A nanobody against ATP synthase subunit F from Thermoproteota

The binder covered a patch of subunit F made up of a charged helix, the loop that follows it and a neighbouring strand, with a second helix at the edge. It was a 116-residue nanobody (VHH), numbered sequentially here rather than by an antibody scheme. All structures and binding outcomes below came from computational prediction, not from measurement.

Target sequence: MAARRVVVVADTYTVYAFRLLGVEGYSVNSPREAARVVESLIPREDVGLVLLSAEYFDEAREAVDRFRRARSDAVIARLPTVREPGRPMDVQRELLRALGMG

Starting nanobody: EVQLQASGGGLVQAGGSLRLSCAASRSIFSFSVAGWYRQAPGKQRELVASIASDGGTVYPDSVKGRFAISRDNAENTVYLQMNSLKPEDTAVYYCNTLLFNYKNFWGQGTQVTVSS

Predicted complex (target, then binder):
Amino acid sequence: MAARRVVVVADTYTVYAFRLLGVEGYSVNSPREAARVVESLIPREDVGLVLLSAEYFDEAREAVDRFRRARSDAVIARLPTVREPGRPMDVQRELLRALGMG
Amino acid sequence: EVQLQASGGGLVQAGGSLRLSCAASRSIFSFSVAGWYRQAPGKQRELVASIASDGGTVYPDSVKGRFAISRDNAENTVYLQMNSLKPEDTAVYYCNTLLFNYKNFWGQGTQVTVSS
Repeated sequence: MAARRVVVVADTYTVYAFRLLGVEGYSVNSPREAARVVESLIPREDVGLVLLSAEYFDEAREAVDRFRRARSDAVIARLPTVREPGRPMDVQRELLRALGMG
Repeated sequence: EVQLQASGGGLVQAGGSLRLSCAASRSIFSFSVAGWYRQAPGKQRELVASIASDGGTVYPDSVKGRFAISRDNAENTVYLQMNSLKPEDTAVYYCNTLLFNYKNFWGQGTQVTVSS
């Protein structure tokens, strides 16, 4: 089966963590920037899953809705990341949770 | 329908510059998200730059500060200025436009080769 790619759209620290696992990521600093990245992923037919940081999801909702309408073959989902200074994030666990794997 | 013609590729030494052009058959870039994507042999096509209808731009970290996308609505053309080119920038470059009705159109590719 041809593998579909996962792309992360989040803050820089989260993106770098996912990149260590080989996951393509786009660092964003605002909901507007996140929305632009999400829209730019629509033509990427090799992308099957977009993980968008929860902090941007509601404010970028128009772009999320556009992605869903354009890409019924793909999923865009919240990345349920809680990150605080000094608290490590378990990237592998968060990726599996977002994919529904557990 | 919409036809996109990409041009400006070629062979350049590392550290050099190239400017790619993507001309549209219709006046569409004021109302679309235009983008440049690249595909190296054996790799998937990846976003290099995009410009939204409001003029906002997106770049991946690998090209930030080196590449600049711009739009000339009067000429129906989107450009990619590529500076400080590296061998890893070698790829076929494609332009794309995404319309509000969610249809998107690809141009044919233009080869960029960066020698060391």

Much of the starting interface came from the binder's framework. Its Y37 and R45 formed hydrogen bonds with the target's S40 and R44, respectively, L47 and P60 lay against the target's Y26, and W106 met the target's P43. CDR2 faced the charged helix, while CDR3 reached from the loop to the second helix. In each round a script mutated the template, meaning the best design so far, and the variant was compared with it.

With S50R+G56K+L98Y in round 1, predicted binding came out far weaker than for the template. In CDR2, S50 had hydrogen-bonded to the target's S40 and G56 had grazed its R36, while L98 in CDR3 had rested on its I42. The variant had no reliable pose, so its contacts were unknown. All the new side chains were larger, and two brought positive charge toward an arginine-bearing helix, making crowding or repulsion plausible.

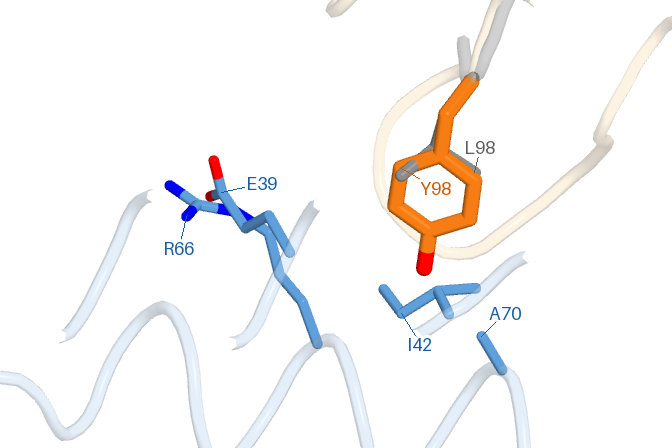
L98Y overlaid on the template's pose near the target's E39, I42, R66 and A70, with the old side chain gray, the new one orange and target residues blue. Dashes in these pictures mark polar contacts in a single prediction; a bond that most other predictions lack is treated as absent in the text.

Put simply, D54L+G56Y in round 2 was predicted to make the binder stick much less tightly. D54 in CDR2 had formed a salt bridge with the target's R36, which leucine cannot do, and tyrosine put a large ring where there had been no side chain. The model could not place this variant with confidence, and either mutation might have been responsible.

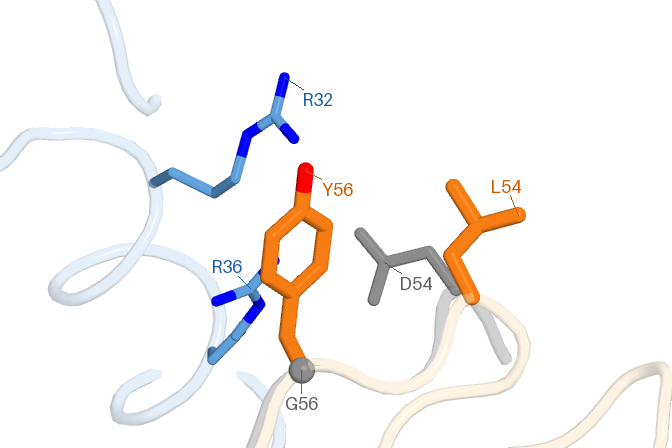
G56Y and D54L overlaid on the template's pose, with the target's R32 and R36.

The model estimated that G56T+V58F+Y102G, in round 3, greatly diminished binding. V58 in CDR2 had sat against the target's R36 and V37, and Y102 in CDR3 against its R66 and A70. Again no dependable pose emerged. This was another loss involving G56, although the other mutations could not be cleared. The starting design remained the template.

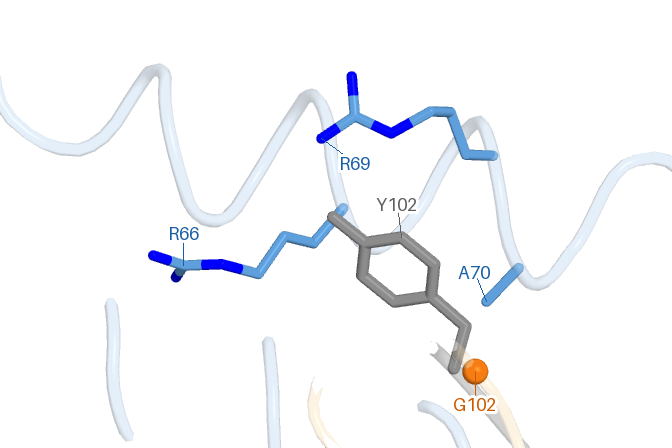
Y102G overlaid on the template's pose, with the target's R66, R69 and A70.

Were the binder to carry round 4's S50N+F100R+Y102G, its affinity would be expected to rise. N50 leaned on the target's S40 in place of serine's hydrogen bond. In CDR3, F100 had made no lasting contact and R100 only brushed the target's R66, while G102 gave up the tyrosine's packing and just skimmed the target's I42 and A70. These contacts did not explain the gain, but the tyrosine was evidently dispensable here. The variant became the template.

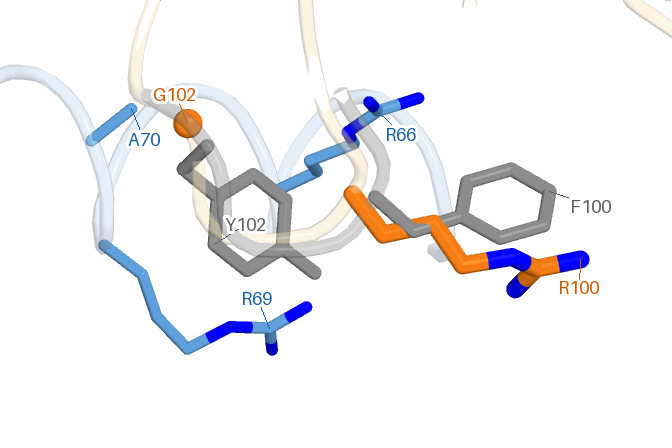
Y102G and F100R, with the target's R66, R69 and A70.

Once V33F+N50S+N104S was introduced in round 5, the nanobody became a tighter binder in the prediction. V33 in CDR1 had hardly reached the target's E39 and R66, whereas F33 lay against its E39 and S40. S50 restored the hydrogen bond to the target's S40, and S104 in CDR3 lost most of the asparagine's contact with P43. In the framework, Q44 gained contact with the target's D46, and D61 regained a salt bridge with its R19. The added contacts may have outweighed the loss, and all three mutations were carried forward.

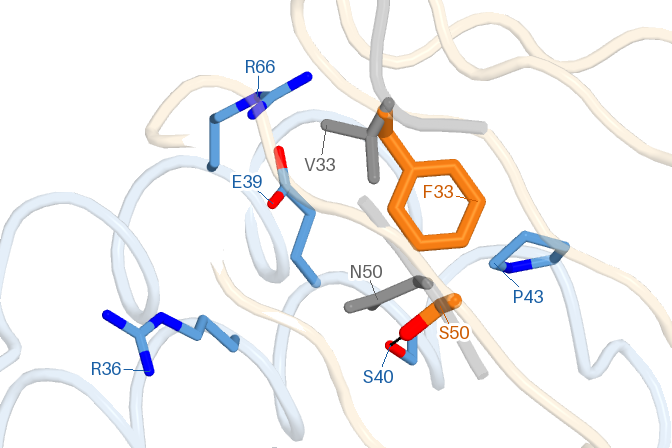
V33F and N50S, with the target's R36, E39, S40, P43 and R66.

With S32G+F33L+G56R in round 6, computed binding was far weaker than for the template, and no trustworthy pose was found. S32 in CDR1 had had no stable contact to lose. Leucine removed the ring that had covered the target's E39 and S40, and arginine at 56 may have been repelled by the target's R36.

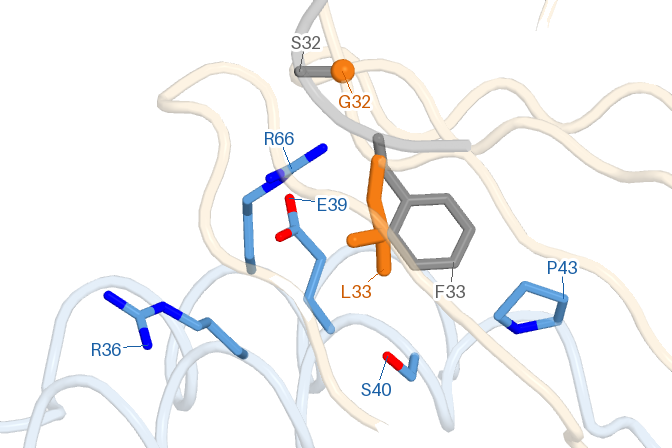
F33L and S32G overlaid on the template's pose, with the target's R36, E39, S40, P43 and R66.

In round 7, S32D+F33W+A52I made the modelled binder hold the target much less tightly. A52 in CDR2 had only just touched the target's E39, next to where F33 lay. Enlarging both may have overfilled that space, while D32 added a negative charge nearby. With the pose uncertain, this remained a guess.

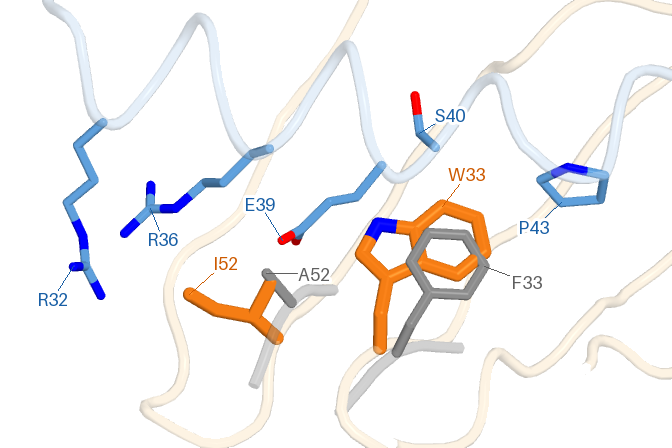
F33W and A52I, with the target's R32, R36, E39, S40 and P43.

For round 8, the model estimated that A52S+L99V+G102N diminished binding. Position 52 traded a faint contact with the target's E39 for an equally faint one with R36, and position 99 in CDR3 had no steady contact before or after. N102 settled against the target's R66 and A70, much as the original tyrosine had. The contacts gave no clear reason for the loss, and the round 5 template stayed.

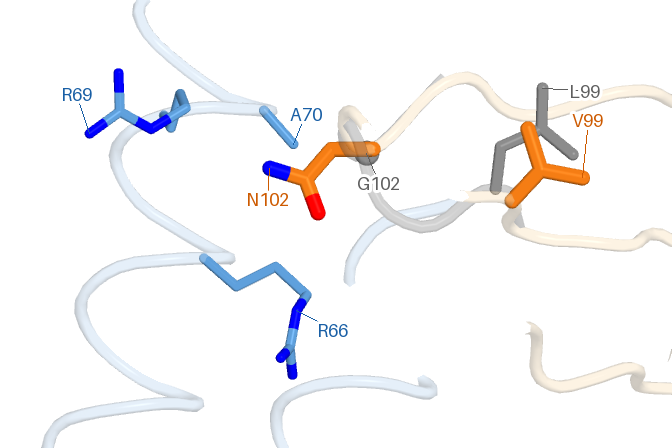
G102N and L99V, with the target's R66, R69 and A70.

If the binder carried round 9's S32L+G56W+V58E, its affinity was predicted to fall steeply. No convincing pose was obtained. L32 replaced a serine that made no regular contact, and W56 put the largest side chain beside the target's R36. E58 placed a charge where valine had met the target's hydrophobic V37, close to the acidic E33, which was plausibly a poor match.

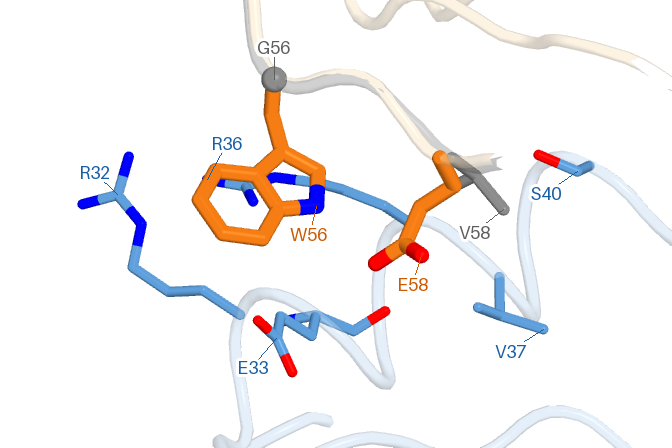
V58E and G56W overlaid on the template's pose, with the target's R32, E33, R36, V37 and S40.

Once F33Y+N96Y+G102E was introduced in round 10, the nanobody became a weaker predicted binder. Y33 kept the ring's contacts and added a hydrogen bond to the backbone of the target's E39. Y96 in CDR3 met the target's P43, as asparagine had, and E102 formed salt bridges with its R66 and R69. However, the binder's Y37, Q44 and L98 lost their packing against the target's R44, R5 and I42, respectively. The new polar bonds seem to have come at the expense of the fit elsewhere.

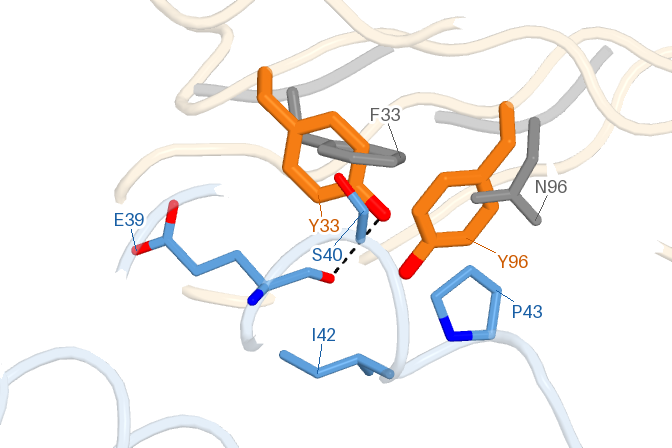
F33Y and N96Y, with the target's E39, S40, I42 and P43.

With G56K+R100Y in round 11, predicted binding came out far below the template's. Y100 lost the arginine's marginal contact with the target's R66, and K56 sat close to the target's R32, positive against positive. Repulsion may have contributed, but rounds with uncharged residues at 56 had fared badly too. A broader inference was that CDR2 needed glycine's small size or backbone freedom there.

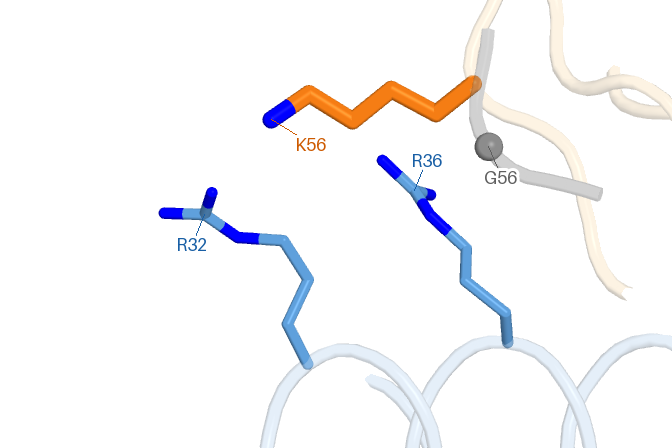
G56K, with the target's R32 and R36.

Put simply, round 12's V58L+R100K+G102K was predicted to loosen the binder's grip greatly. L58 kept valine's contact with the target's V37 but not with R36, and the framework's L47 came away from the target's Y26. K100 and K102 made only glancing contacts with the target's R66 and A70, respectively. Leucine's shape may have fitted poorly, and an extra positive charge near the arginines of the second helix may also have hurt.

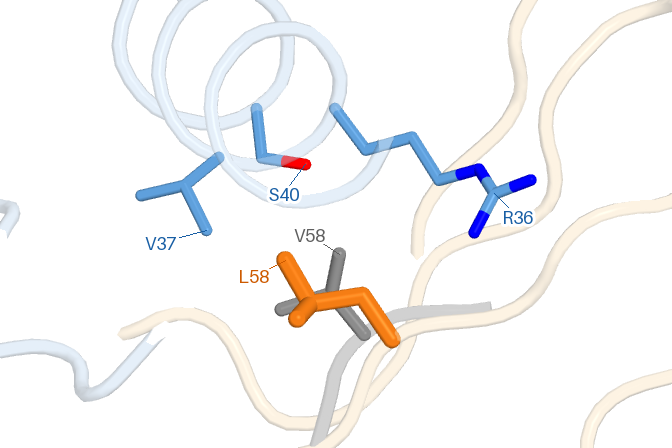
V58L, with the target's R36, V37 and S40.

The model estimated that S32L+V58F, in round 13, boosted binding. L32 reached the target's R66, which serine had not. F58 kept valine's contacts and extended to the target's V28 and E33, while L47 gained a backbone hydrogen bond to its Y26. The binder's Y37, Q44 and D61 lost contacts with the target's P43, D46 and R19, respectively. A flat ring spanning helix and strand probably helped to offset this. Both mutations had appeared in heavy losses, in rounds 9 and 3, each time alongside a G56 mutation. This variant became the template.

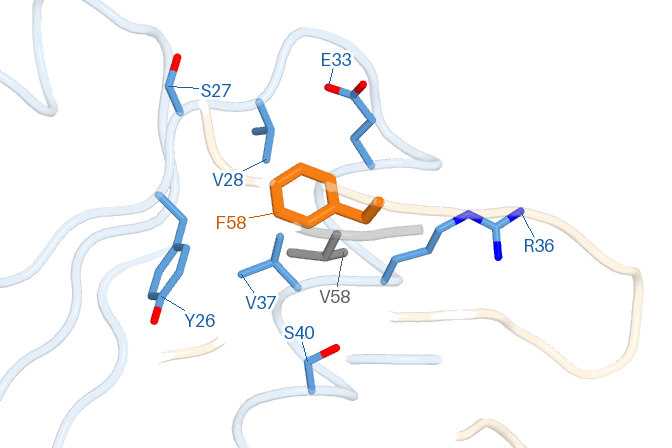
V58F, with the target's Y26, S27, V28, E33, R36, V37 and S40.

Were the binder to carry round 14's F33V+S50N+S104N, its computed affinity would rise. S50 had by then been scarcely touching the target's S40, whereas N50 hydrogen-bonded to both S40 and the backbone of R36. V33 kept contact with the target's E39 but not S40, and position 104 stayed against its P43. The binder's A52 now met the target's R36, and F58 exchanged R36 for Y26. These mutations exactly reversed round 5, so their value evidently depended on whether L32 and F58 were present. They were carried forward.

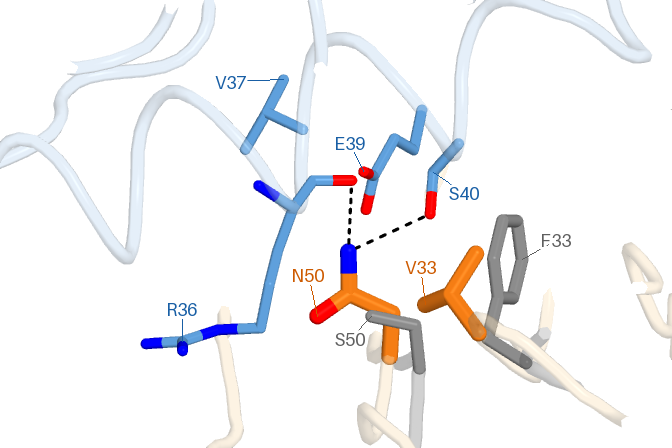
F33V and S50N, with the target's R36, V37, E39 and S40.

Once G56Y+F58W+N104L was introduced in round 15, the modelled nanobody became a much weaker binder, with no secure pose. Tryptophan may have been too large for the place F58 held among the target's Y26, V28, E33 and V37, and leucine replaced a polar residue against its P43. The loss of G56 beside the target's R36 was an equally plausible cause.

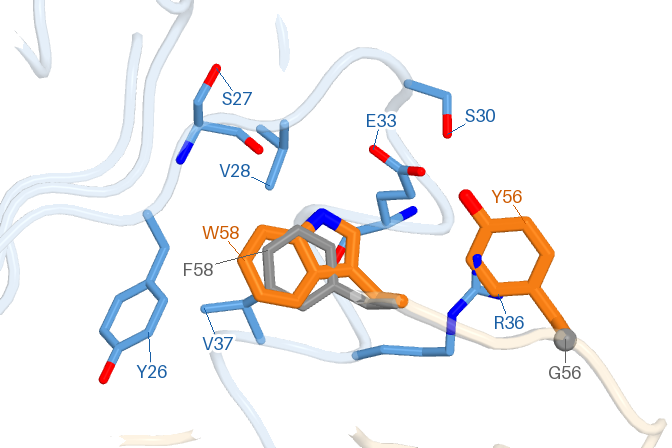
F58W and G56Y overlaid on the template's pose, with the target's Y26, S27, V28, S30, E33, R36 and V37.

With L32I+F58L in round 16, predicted binding came out far weaker than for the template. I32 still met the target's R66 but lost leucine's contact with E39. L58 touched the target's E33, R36 and V37 but no longer reached Y26 or V28, and a new hydrogen bond from Q44 to the target's R5 did not compensate. As in round 12, leucine at 58 accompanied a large loss, suggesting that shape mattered as well as hydrophobicity.

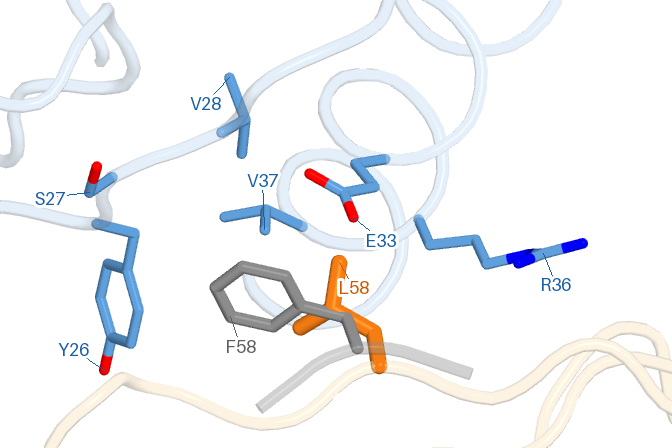
F58L, with the target's Y26, S27, V28, E33, R36 and V37.

The best design overall was the round 14 template, which differed from the start by S32L+S50N+V58F+F100R+Y102G. It was predicted to bind far better than the start, with a confidently modelled interface.

Final nanobody: EVQLQASGGGLVQAGGSLRLSCAASRSIFSFLVAGWYRQAPGKQRELVANIASDGGTFYPDSVKGRFAISRDNAENTVYLQMNSLKPEDTAVYYCNTLLRNGKNFWGQGTQVTVSS

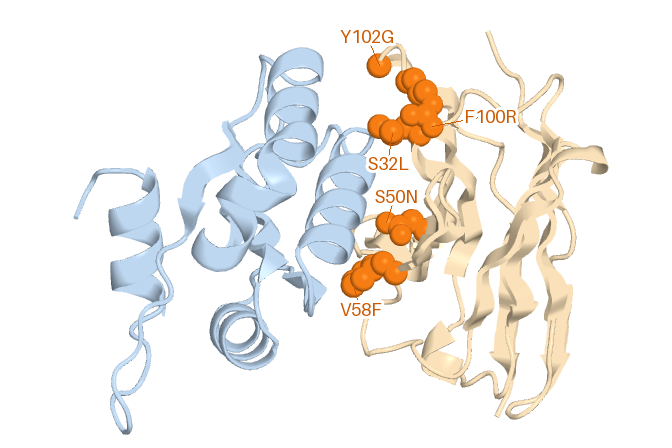
The whole final complex, with the target pale blue, the binder pale orange and the side chains that differ from the start as orange spheres.

Against this target, the predictions favored keeping the framework contacts: the binder's Y37 and R45 at the target's S40 and R44, L47 and P60 on its Y26, and W106 on its P43, joined there by N96 and N104 from CDR3. In CDR2, they favored phenylalanine at 58 to cover the target's Y26, V28, E33 and V37, asparagine at 50 to hydrogen-bond to the helix, a small residue at 52, and an acid at 54, which finally paired with the target's R32. Leucine at 32, valine at 33 and leucine at 98 supplied nonpolar contact around the target's E39, I42 and R66. R100 and G102 were retained without a clear role.

The predictions most consistently disfavored replacing G56, since every variant that did so fared far worse. They also went against leucine, glutamate or tryptophan at 58, added positive charge near the target's R32 and R36, and new polar bonds gained at the cost of existing packing. No mutation was tested alone, so these preferences were inferred from combinations.